# Mutational analysis of an antibody Fv designed against Nse1

The target was non-structural maintenance of chromosomes element 1 (Nse1) from *Schizosaccharomyces pombe*.

Target sequence (residues unprefixed): MEKERQDGLSDKHKFILQYIMCRTAGVDNEQVRELVQEQYGETATVEDVINELNNSLHNFDFKIKRVQDQLDGRLTLHFQNLSGDPVSQMATPYPPVQIELMRKIIEWIMKCDDYQYSLTTLQIQKLSRKEMGLAPSVIESHLHTFERDGWLRQREGIWTFTNHALAELDAYLHNEYESNLYECNACREIVIAGYVCDCGYCLHVYCCKHLAHVNCINCNTPWANATVIGRW

Starting Fv (heavy chain H: and light chain L:, each numbered sequentially): VH: QVQLQQSGPRLVRPSQTLSLTCAISGYSVSDDSVAWSWIRQSPSRGLEWLGRTYYRSKWYDDYAVSVKSRITVNPDTSRNQFTLQLNSVTPEDTALYYCARDQGIAAAFEYYFDYWGQGTLVTVSS VL: QSALTQPASVSGSPGQSITISCTGTSSDVGGYNFVSWYQQHPDKAPKVLLYEVSNRPSGVSSRFSGSKSGNTASLTISGLQAEDQADYHCSSYTTSSTYVFGGGTKLTVL

Folding the sequences together gives this model.
């Protein structure tokens, strides 16, 4: 929408929007809360400001989404484009070979054996050599680019999606990988770090801890016996 | 800001279907951060949650056990609204009906209703 | 399925503090910390005062506070004012993924 409110409120909203847009990997909710309080006063809330921004963004197929970390529940805000092909939009600045590698990494993560939803650097190097003919040093360069740009994260050489990537890829993952996908029964978001009971009931690590369930509410089997999703 | 405006008939005959509409302004019904609930109030039962609908990559519904066999809550994204349909009503369904925005699927597990419609008193009688 | 139990009425004088109880079961109030409180004036829709036992949404006075012990949650209103005269409802999310409400409490400011 091109029309804006004429008062200073419109300028303050633009400032908050630009702050969030410039941080493509997401921005901590508490940092935005502090900024909102500085711009609007101590009684202003992130929720109200984000709602007002989203009302304006709706007409352009954009939104700001609050995303909860699957492990620790920390909230981040992410600017999303709701139109078009998410993978092509993620990878617009990349050469064709990097776009194809991103599509393959998504496939390899989603089709991991043993509920891992993550790959080691070595696994990515071996798969990319086998399926794309790429040298290991080229893969390391591309992985660091994807990490720098906020699409992948790693811990000790174990690579998976960032919260930003999960938010952007949500529709794509549901459309292309429905049979490989687990959703949290508490919040309905995709699970790459959590637990799945033998009955199929599934929770994020944080959701399971926050709900304080000892046993699965669907079948009463202890969560201690559940299959672990992801490597965390 | 966010407003919920209700509409629908105020008198329904027994055995018929009660249908109410909640129009939303200032927020998208398909936003994936909230749910949309129907709640009713009567002198004999107080406030009673009936059910909700919400979007998370697809549409989900949750219904109270007491009405599960008779209730449907539907979104209408083209009109930015959601509806309550309660089949086979009896005089015991006479109540003041509210729609509400439901934070129960928000990140942070906030399970409360922050915006309410104005209420629609529905009388079920012959 | 369980209804939450509230006193039918409470009263207080301006400036005093009052407490309204909400008792449930291990399947709702006792099982989770997902208790919320609503204020309802005559002919008006309910307005949320507290969620997650004790958290105040933006715009709610700090005179409203909440706590929970076991299966009982409490709403405390300090510095009672004439405009606090209203009905007060508690609600809890349940282990069956539904909401339940209390019967409501009429607060009279004397």
């Amino acid at each position: 929408m091109e029309k804006e409110r004429q008062d200073g409120l419109s300028d303050k909203h633009k400032f908050i929007l630009q702050y969030i847009m410039c941080r493509t990997a997401g921005v901590d909710n508490e940092q935005v809360r502090e900024l909102v309080q500085e711009q609007y006063g101590e009684t202003a809330t992130v929720e109200d400001v984000i709602n007002e921004l989203n009302n304006s963004l709706h007409n352009f197929d954009f939104k700001i989404k609050r995303v909860q970390d699957q492990l620790d529940g920390r909230l981040t805000l992410h600017f999303q484009n709701l139109s078009g092909d998410p993978v092509s939009q993620m990878a617009t600045p990349y050469p064709p070979v990097q776009i194809e590698l991103m599509r393959k990494i998504i496939e390899w993560i989603m089709k991991c054996d043993d509920y891992q939803y993550s790959l080691t650097t070595l696994q990515i190097q071996k798969l990319s050599r086998k399926e794309m003919g790429l040298a290991p040093s080229v893969i390391e360069s591309h992985l660091h680019t994807f990490e720098r740009d906020g699409w992948l994260r790693q811990r000790e050489g174990i690579w998976t999606f960032t919260n930003h990537a999960l938010a952007e890829l949500d529709a794509y993952l549901h459309n292309e990988y429905e049979s490989n996908l687990y959703e949290c029964n508490a919040c309905r978001e995709i699970v790459i770090a959590g637990y799945v009971c033998d009955c199929g009931y599934c929770l994020h690590v944080y959701c399971c801890k926050h709900l304080a369930h000892v046993n699965c509410i669907n079948c009463n089997t202890p969560w201690a016996n559940a299959t672990v999703i992801g490597r965390w | 800001q966010v407003q919920l405006q209700q509409s629908g008939p105020r008198l329904v005959r027994p055995s018929q279907t009660l249908s109410l509409t909640c129009a939303i302004s200032g927020y998208s019904v398909s936003d994936d951060s909230v749910a949309w609930s129907w709640i009713r109030q009567s002198p004999s039962r107080g406030l009673e949650w009936l059910g909700r609908t919400y979007y998370r990559s697809k549409w989900y519904d949750d219904y109270a056990v007491s009405v599960k066999s008779r209730i449907t809550v539907n979104p209408d994204t083209s009109r930015n609204q959601f509806t309550l349909q309660l089949n086979s009503v009896t005089p015991e369904d006479t109540a003041l009906y509210y729609c509400a925005r439901d934070q129960g699927i928000a990140a942070a597990f906030e399970y409360y209703f922050d915006y309410w419609g104005q209420g629609t008193l529905v009388t079920v009688s012959s | 399925q369980s209804a939450l139990t509230q006193p039918a009425s409470v009263s207080g004088s301006p400036g005093q503090s009052i407490t309204i109880s909400c008792t449930g079961t291990s399947s709702d109030v006792g099982g989770y910390n997902f208790v919320s409180w609503y204020q309802q004036h005559p002919d008006k829709a309910p307005k949320v005062l507290l969620y997650e036992v004790s958290n105040r949404p933006s715009g709610v006075s700090s005179r409203f506070s909440g706590s929970k012990s076991g299966n009982t949650a409490s709403l405390t209103i300090s510095g009672l004012q004439a405009e606090d005269q209203a009905d007060y409802h508690c609600s809890s999310y349940t282990t069956s993924s539904t909401y339940v409400f209390g019967g409501g409490t009429k607060l009279t400011v004397l």

All structures and outcomes below were predicted computationally, and none was tested by experiment.

## Round 1

H:D32F, H:R56E and H:A108N were predicted to impair binding. H:D32 had formed a salt bridge with K63, H:R56 another with E189, and the H:A108 backbone a hydrogen bond with Q68. The mutant could not be placed reliably. Removing one complementary charge and reversing another plausibly contributed.

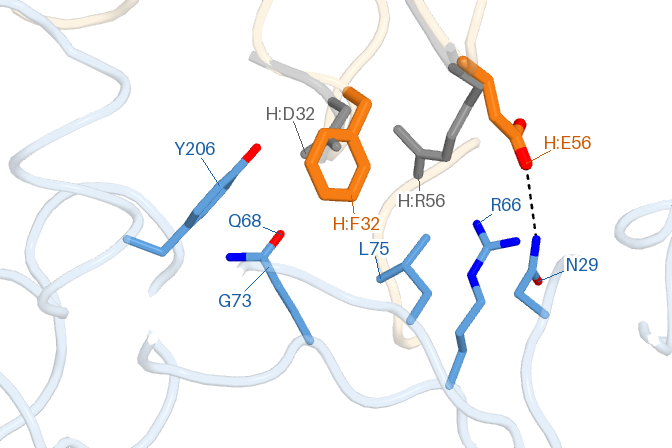
H:D32F and H:R56E near R66, Q68 and Y206, with the old binder overlaid on the new pose (old side chains gray, new orange, target residues blue). Each close-up shows one of several predicted models, with close polar atoms joined by dashes; a bond that most other predictions lack is treated as absent in the text.

## Round 2

H:S57K, H:F109W and L:S58N left the Fv a much weaker predicted binder. H:S57 had hydrogen-bonded to D170 and H174, and L:S58 to the T43 backbone, while H:F109 lay against helical Y206, C207 and H210. Tryptophan may have been too bulky there, but no dependable pose emerged to show it.

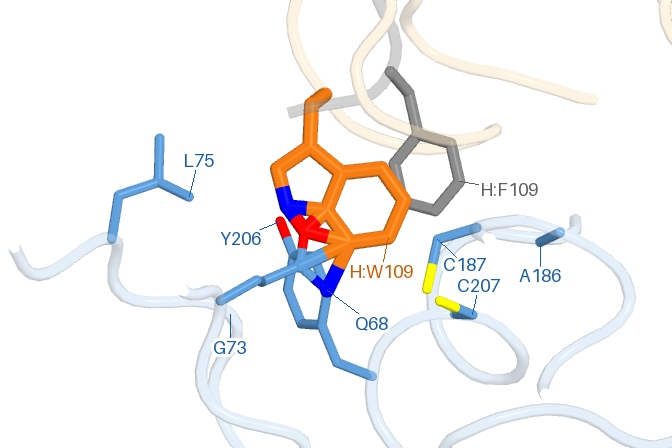
H:F109W near target Q68, Y206 and C207.

## Round 3

In the model, H:Y27D, H:S28R, H:V34Y and H:E110L seemed to help binding, and they entered the parent sequence. In CDR-H1, H:R28 gained a contact with H58 and H:Y34 grazed E47. H:D27 only brushed N51 and N55, whereas the tyrosine had rested on N51. In CDR-H3, H:L110 made no lasting contact but removed a negative charge beside E47. Relief of that repulsion was a plausible, though not isolated, contribution.

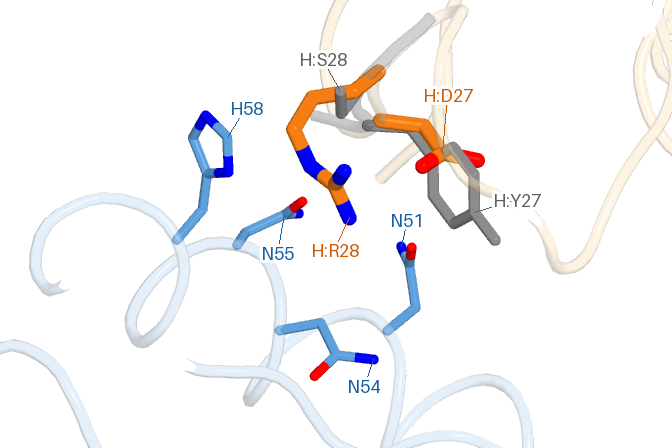
H:Y27D and H:S28R near target N51, N55 and H58.

## Round 4

H:A107P was a probable impairment in the computed complex. The CDR-H3 alanine had lain against Q68, whereas proline met R66 and L75 in a shifted pose. H:R28 moved from H58 to N54 and N55, and H:G26 lost its backbone hydrogen bonds to N51 and N55, although H:D31 gained one to N51. Proline's rigidity may have reshaped the loop and displaced the Fv.

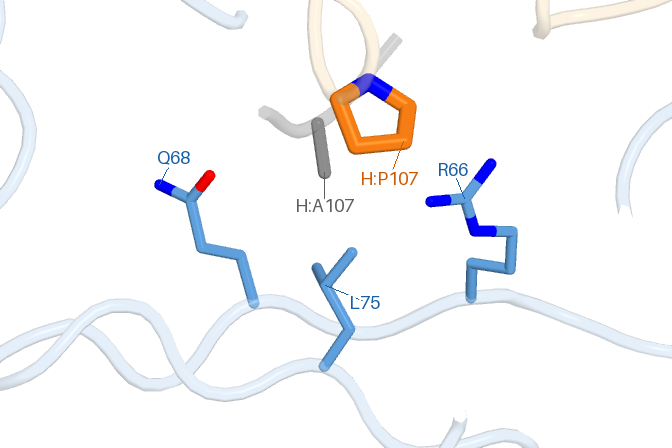
H:A107P near target R66, Q68 and L75.

## Round 5

L:F34Y and L:Y93W yielded a weaker predicted binder. L:Y34 exchanged a marginal contact with L211 for one with H210, and neither L:Y93 nor L:W93 engaged the target steadily. The Fv moved, gaining a salt bridge from H:D31 to K63 but separating H:F109 from Y206. The small local changes did not themselves explain the decline.

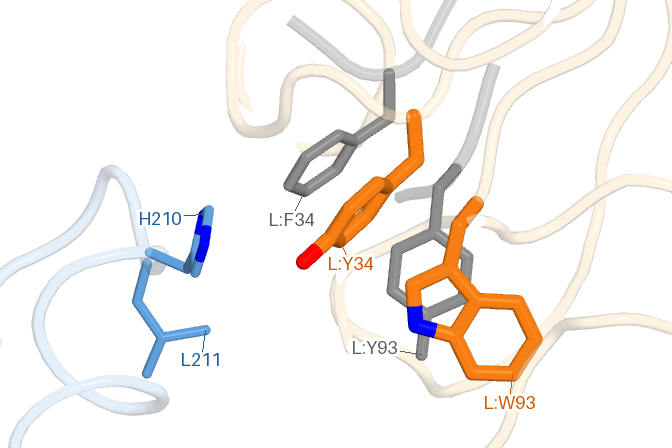
L:F34Y and L:Y93W with target H210 and L211.

## Round 6

H:S37N and H:S57R appeared to improve modelled binding, and both were carried forward. Heavy-chain position 37 had no stable contact before or after. In CDR-H2, H:S57 had reached only D170 and H174. Arginine formed salt bridges with D170, E183 and E189, lay against H174, and hydrogen-bonded to it and to the R188 backbone. A long cationic side chain apparently suited this acidic patch, although H:Y60 lost its hydrogen bond to E183.

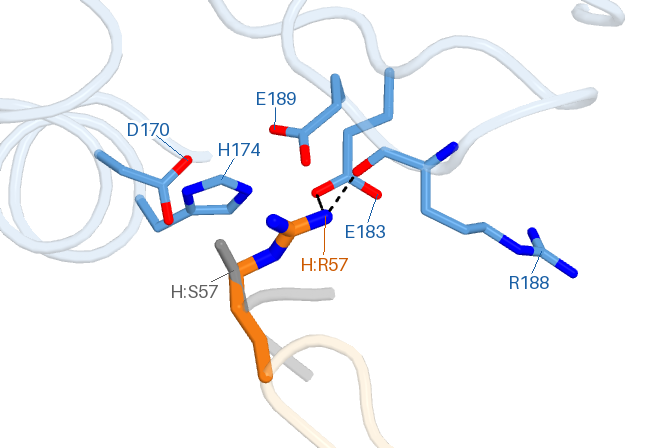
H:S57R among target D170, H174, E183, R188 and E189.

## Round 7

H:D27Q, H:R28T, H:F109H and L:Y32T amounted to a predicted impairment. Both CDR-H1 positions disengaged, and L:T32 only grazed L211 where tyrosine had covered L211 and H213. H:H109 hydrogen-bonded to Q68 instead of lying against Y206, C207 and H210. The altered pose also brought H:R56 near the like charges of K63 and K65. Smaller, polar replacements may have sacrificed useful aromatic packing.

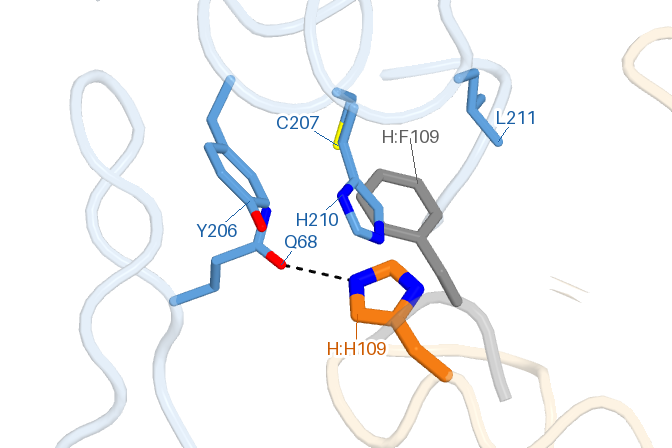
H:F109H near target Q68, Y206, C207 and H210.

## Round 8

H:N37S, H:R57S and H:A106T left a binder expected to be weaker than the parent sequence. H:S57 still contacted D170 and H174 but could not supply the arginine's salt bridges, and H:T106 lost the alanine's glancing contact with R66. The result was consistent with a need for arginine at the acidic patch.

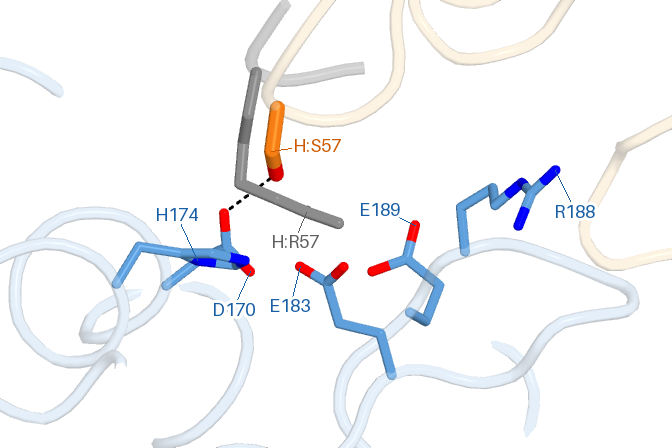
H:R57S among target D170, H174, E183 and E189.

## Round 9

H:N37S alone seemed binding-neutral in the model, and the parent sequence was retained. Neither residue held a target contact. Elsewhere, H:R56 lost its hydrogen bond to the C187 backbone and L:Y32 left H213, without evident cost. This reversion pointed to H:S57R as the source of the gain in round 6.

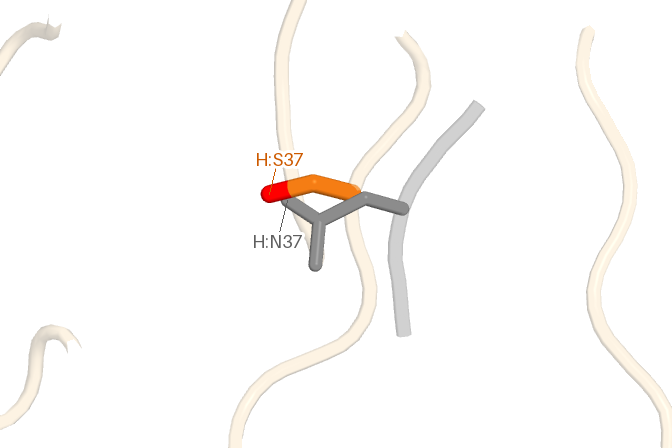
H:N37S, with no target residue near enough to draw.

## Round 10

For H:R57N, H:F109M, L:G31F, L:F34Y and L:T95Q, the prediction was a severe impairment. The mutations removed the charge facing the acidic patch and the ring on Y206, C207 and H210, and altered light-chain residues along target L211 to H213. Without a trustworthy pose, the loss could not be traced to any one of them.

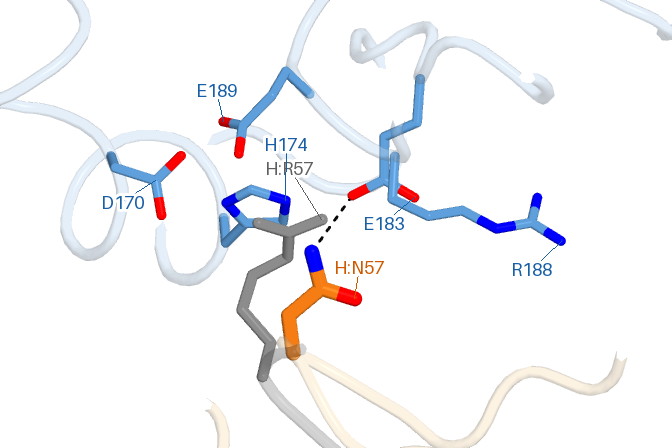
H:R57N with target D170, H174, E183 and E189.

## Round 11

H:S33E and L:S36N gave a predicted binder about as good as the parent sequence, which was kept. Unlike the serine, H:E33 engaged the target, forming salt bridges with strand residues K63 and R66 and a hydrogen bond to the R66 backbone. Light-chain position 36 remained unengaged, and H:R56 lost its bond to C187. The contacts did not explain why the new charge pairs brought no benefit.

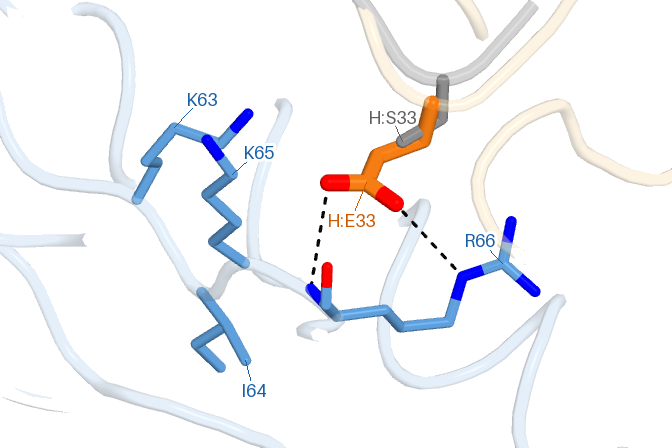
H:S33E beside target K63 to R66.

## Round 12

H:D31S, H:S33E, H:N37S, H:Q103R and L:R56K seemed to help predicted binding slightly and were adopted. H:Q103 had hydrogen-bonded to R66, whereas arginine lay against E47, where its charge may have been favorable. H:E33 only grazed R66 this time, H:S31 brushed N51 as the aspartate had, and H:S37 and L:K56 made no persistent contact. L:Y32 gained a hydrogen bond to the L211 backbone, while H:G26 lost one to N51. No single mutation could be credited.

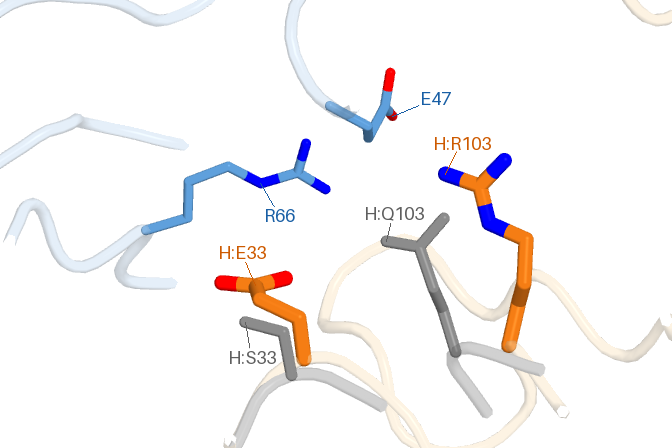
H:Q103R and H:S33E near target E47 and R66.

## Round 13

H:R103Q and H:A108S were predicted to make little difference and were not kept. Glutamine gave up the contact with E47, and H:S108 skimmed Q68 much as alanine had skimmed Q68 and L75. H:G26 regained its bond to N51 as L:Y32 lost its bond to L211. The E47 contact thus appeared dispensable.

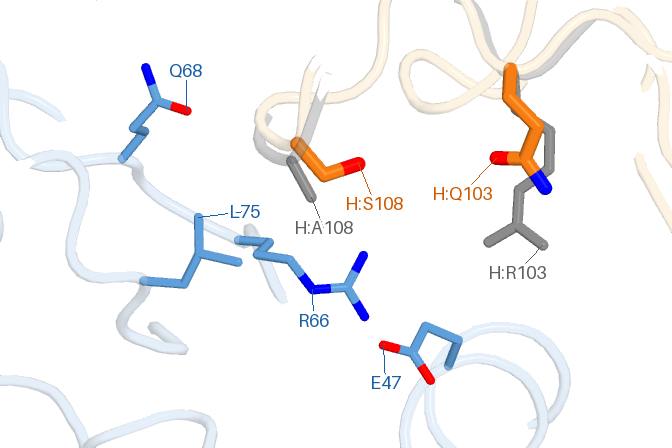
H:A108S and H:R103Q near target E47, R66, Q68 and L75.

## Round 14

H:K58R, H:R103Q and H:A108L left a comparable binder in the model, and the parent sequence stood. Heavy-chain position 58 remained unengaged, and the E47 contact was again lost. H:L108 settled against R66, away from the alanine's light contacts with Q68 and L75, and L:Y93 reached L211. These gains and losses may have been minor or offsetting.

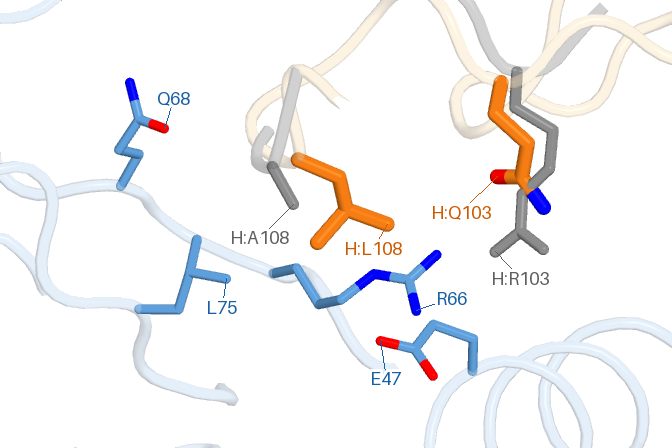
H:A108L and H:R103Q near target E47, R66, Q68 and L75.

## Final design and target preferences

The best design came from round 12 and was predicted to bind far better than the starting Fv, with moderate confidence in its interface. It carried H:Y27D, H:S28R, H:D31S, H:S33E, H:V34Y, H:S57R, H:Q103R, H:E110L and L:R56K.

Final sequence: VH: QVQLQQSGPRLVRPSQTLSLTCAISGDRVSSDEYAWSWIRQSPSRGLEWLGRTYYRRKWYDDYAVSVKSRITVNPDTSRNQFTLQLNSVTPEDTALYYCARDRGIAAAFLYYFDYWGQGTLVTVSS VL: QSALTQPASVSGSPGQSITISCTGTSSDVGGYNFVSWYQQHPDKAPKVLLYEVSNKPSGVSSRFSGSKSGNTASLTISGLQAEDQADYHCSSYTTSSTYVFGGGTKLTVL

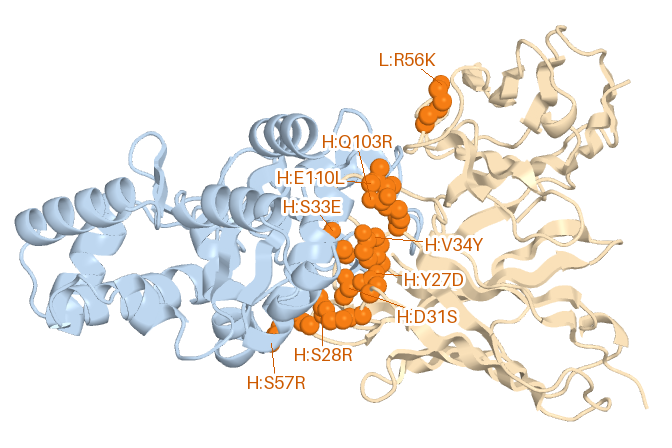
The final complex, with Nse1 pale blue, the Fv pale orange and side chains differing from the start as orange spheres.

The predictions most clearly favored arginine at heavy-chain position 57, which in the final model paired with D170 and lay against H174. Beside it, H:R56 paired with E189, and H:Y54 and H:Y60 engaged R188. They also favored aromatic residues on the helical surface from Y206 to L211, supplied by H:F109, H:Y111, L:Y32 and L:F34. In CDR-H1, the preferred design placed acidic H:D32 at K63 and the large side chains of H:R28 and H:Y34 on H58 and N51.

The predictions argued against proline in place of H:A107 and, less directly, against an acidic residue near E47 or E189. Every replacement of H:F109 fared worse, although always alongside other mutations. Added contacts with R66 brought no clear predicted gain.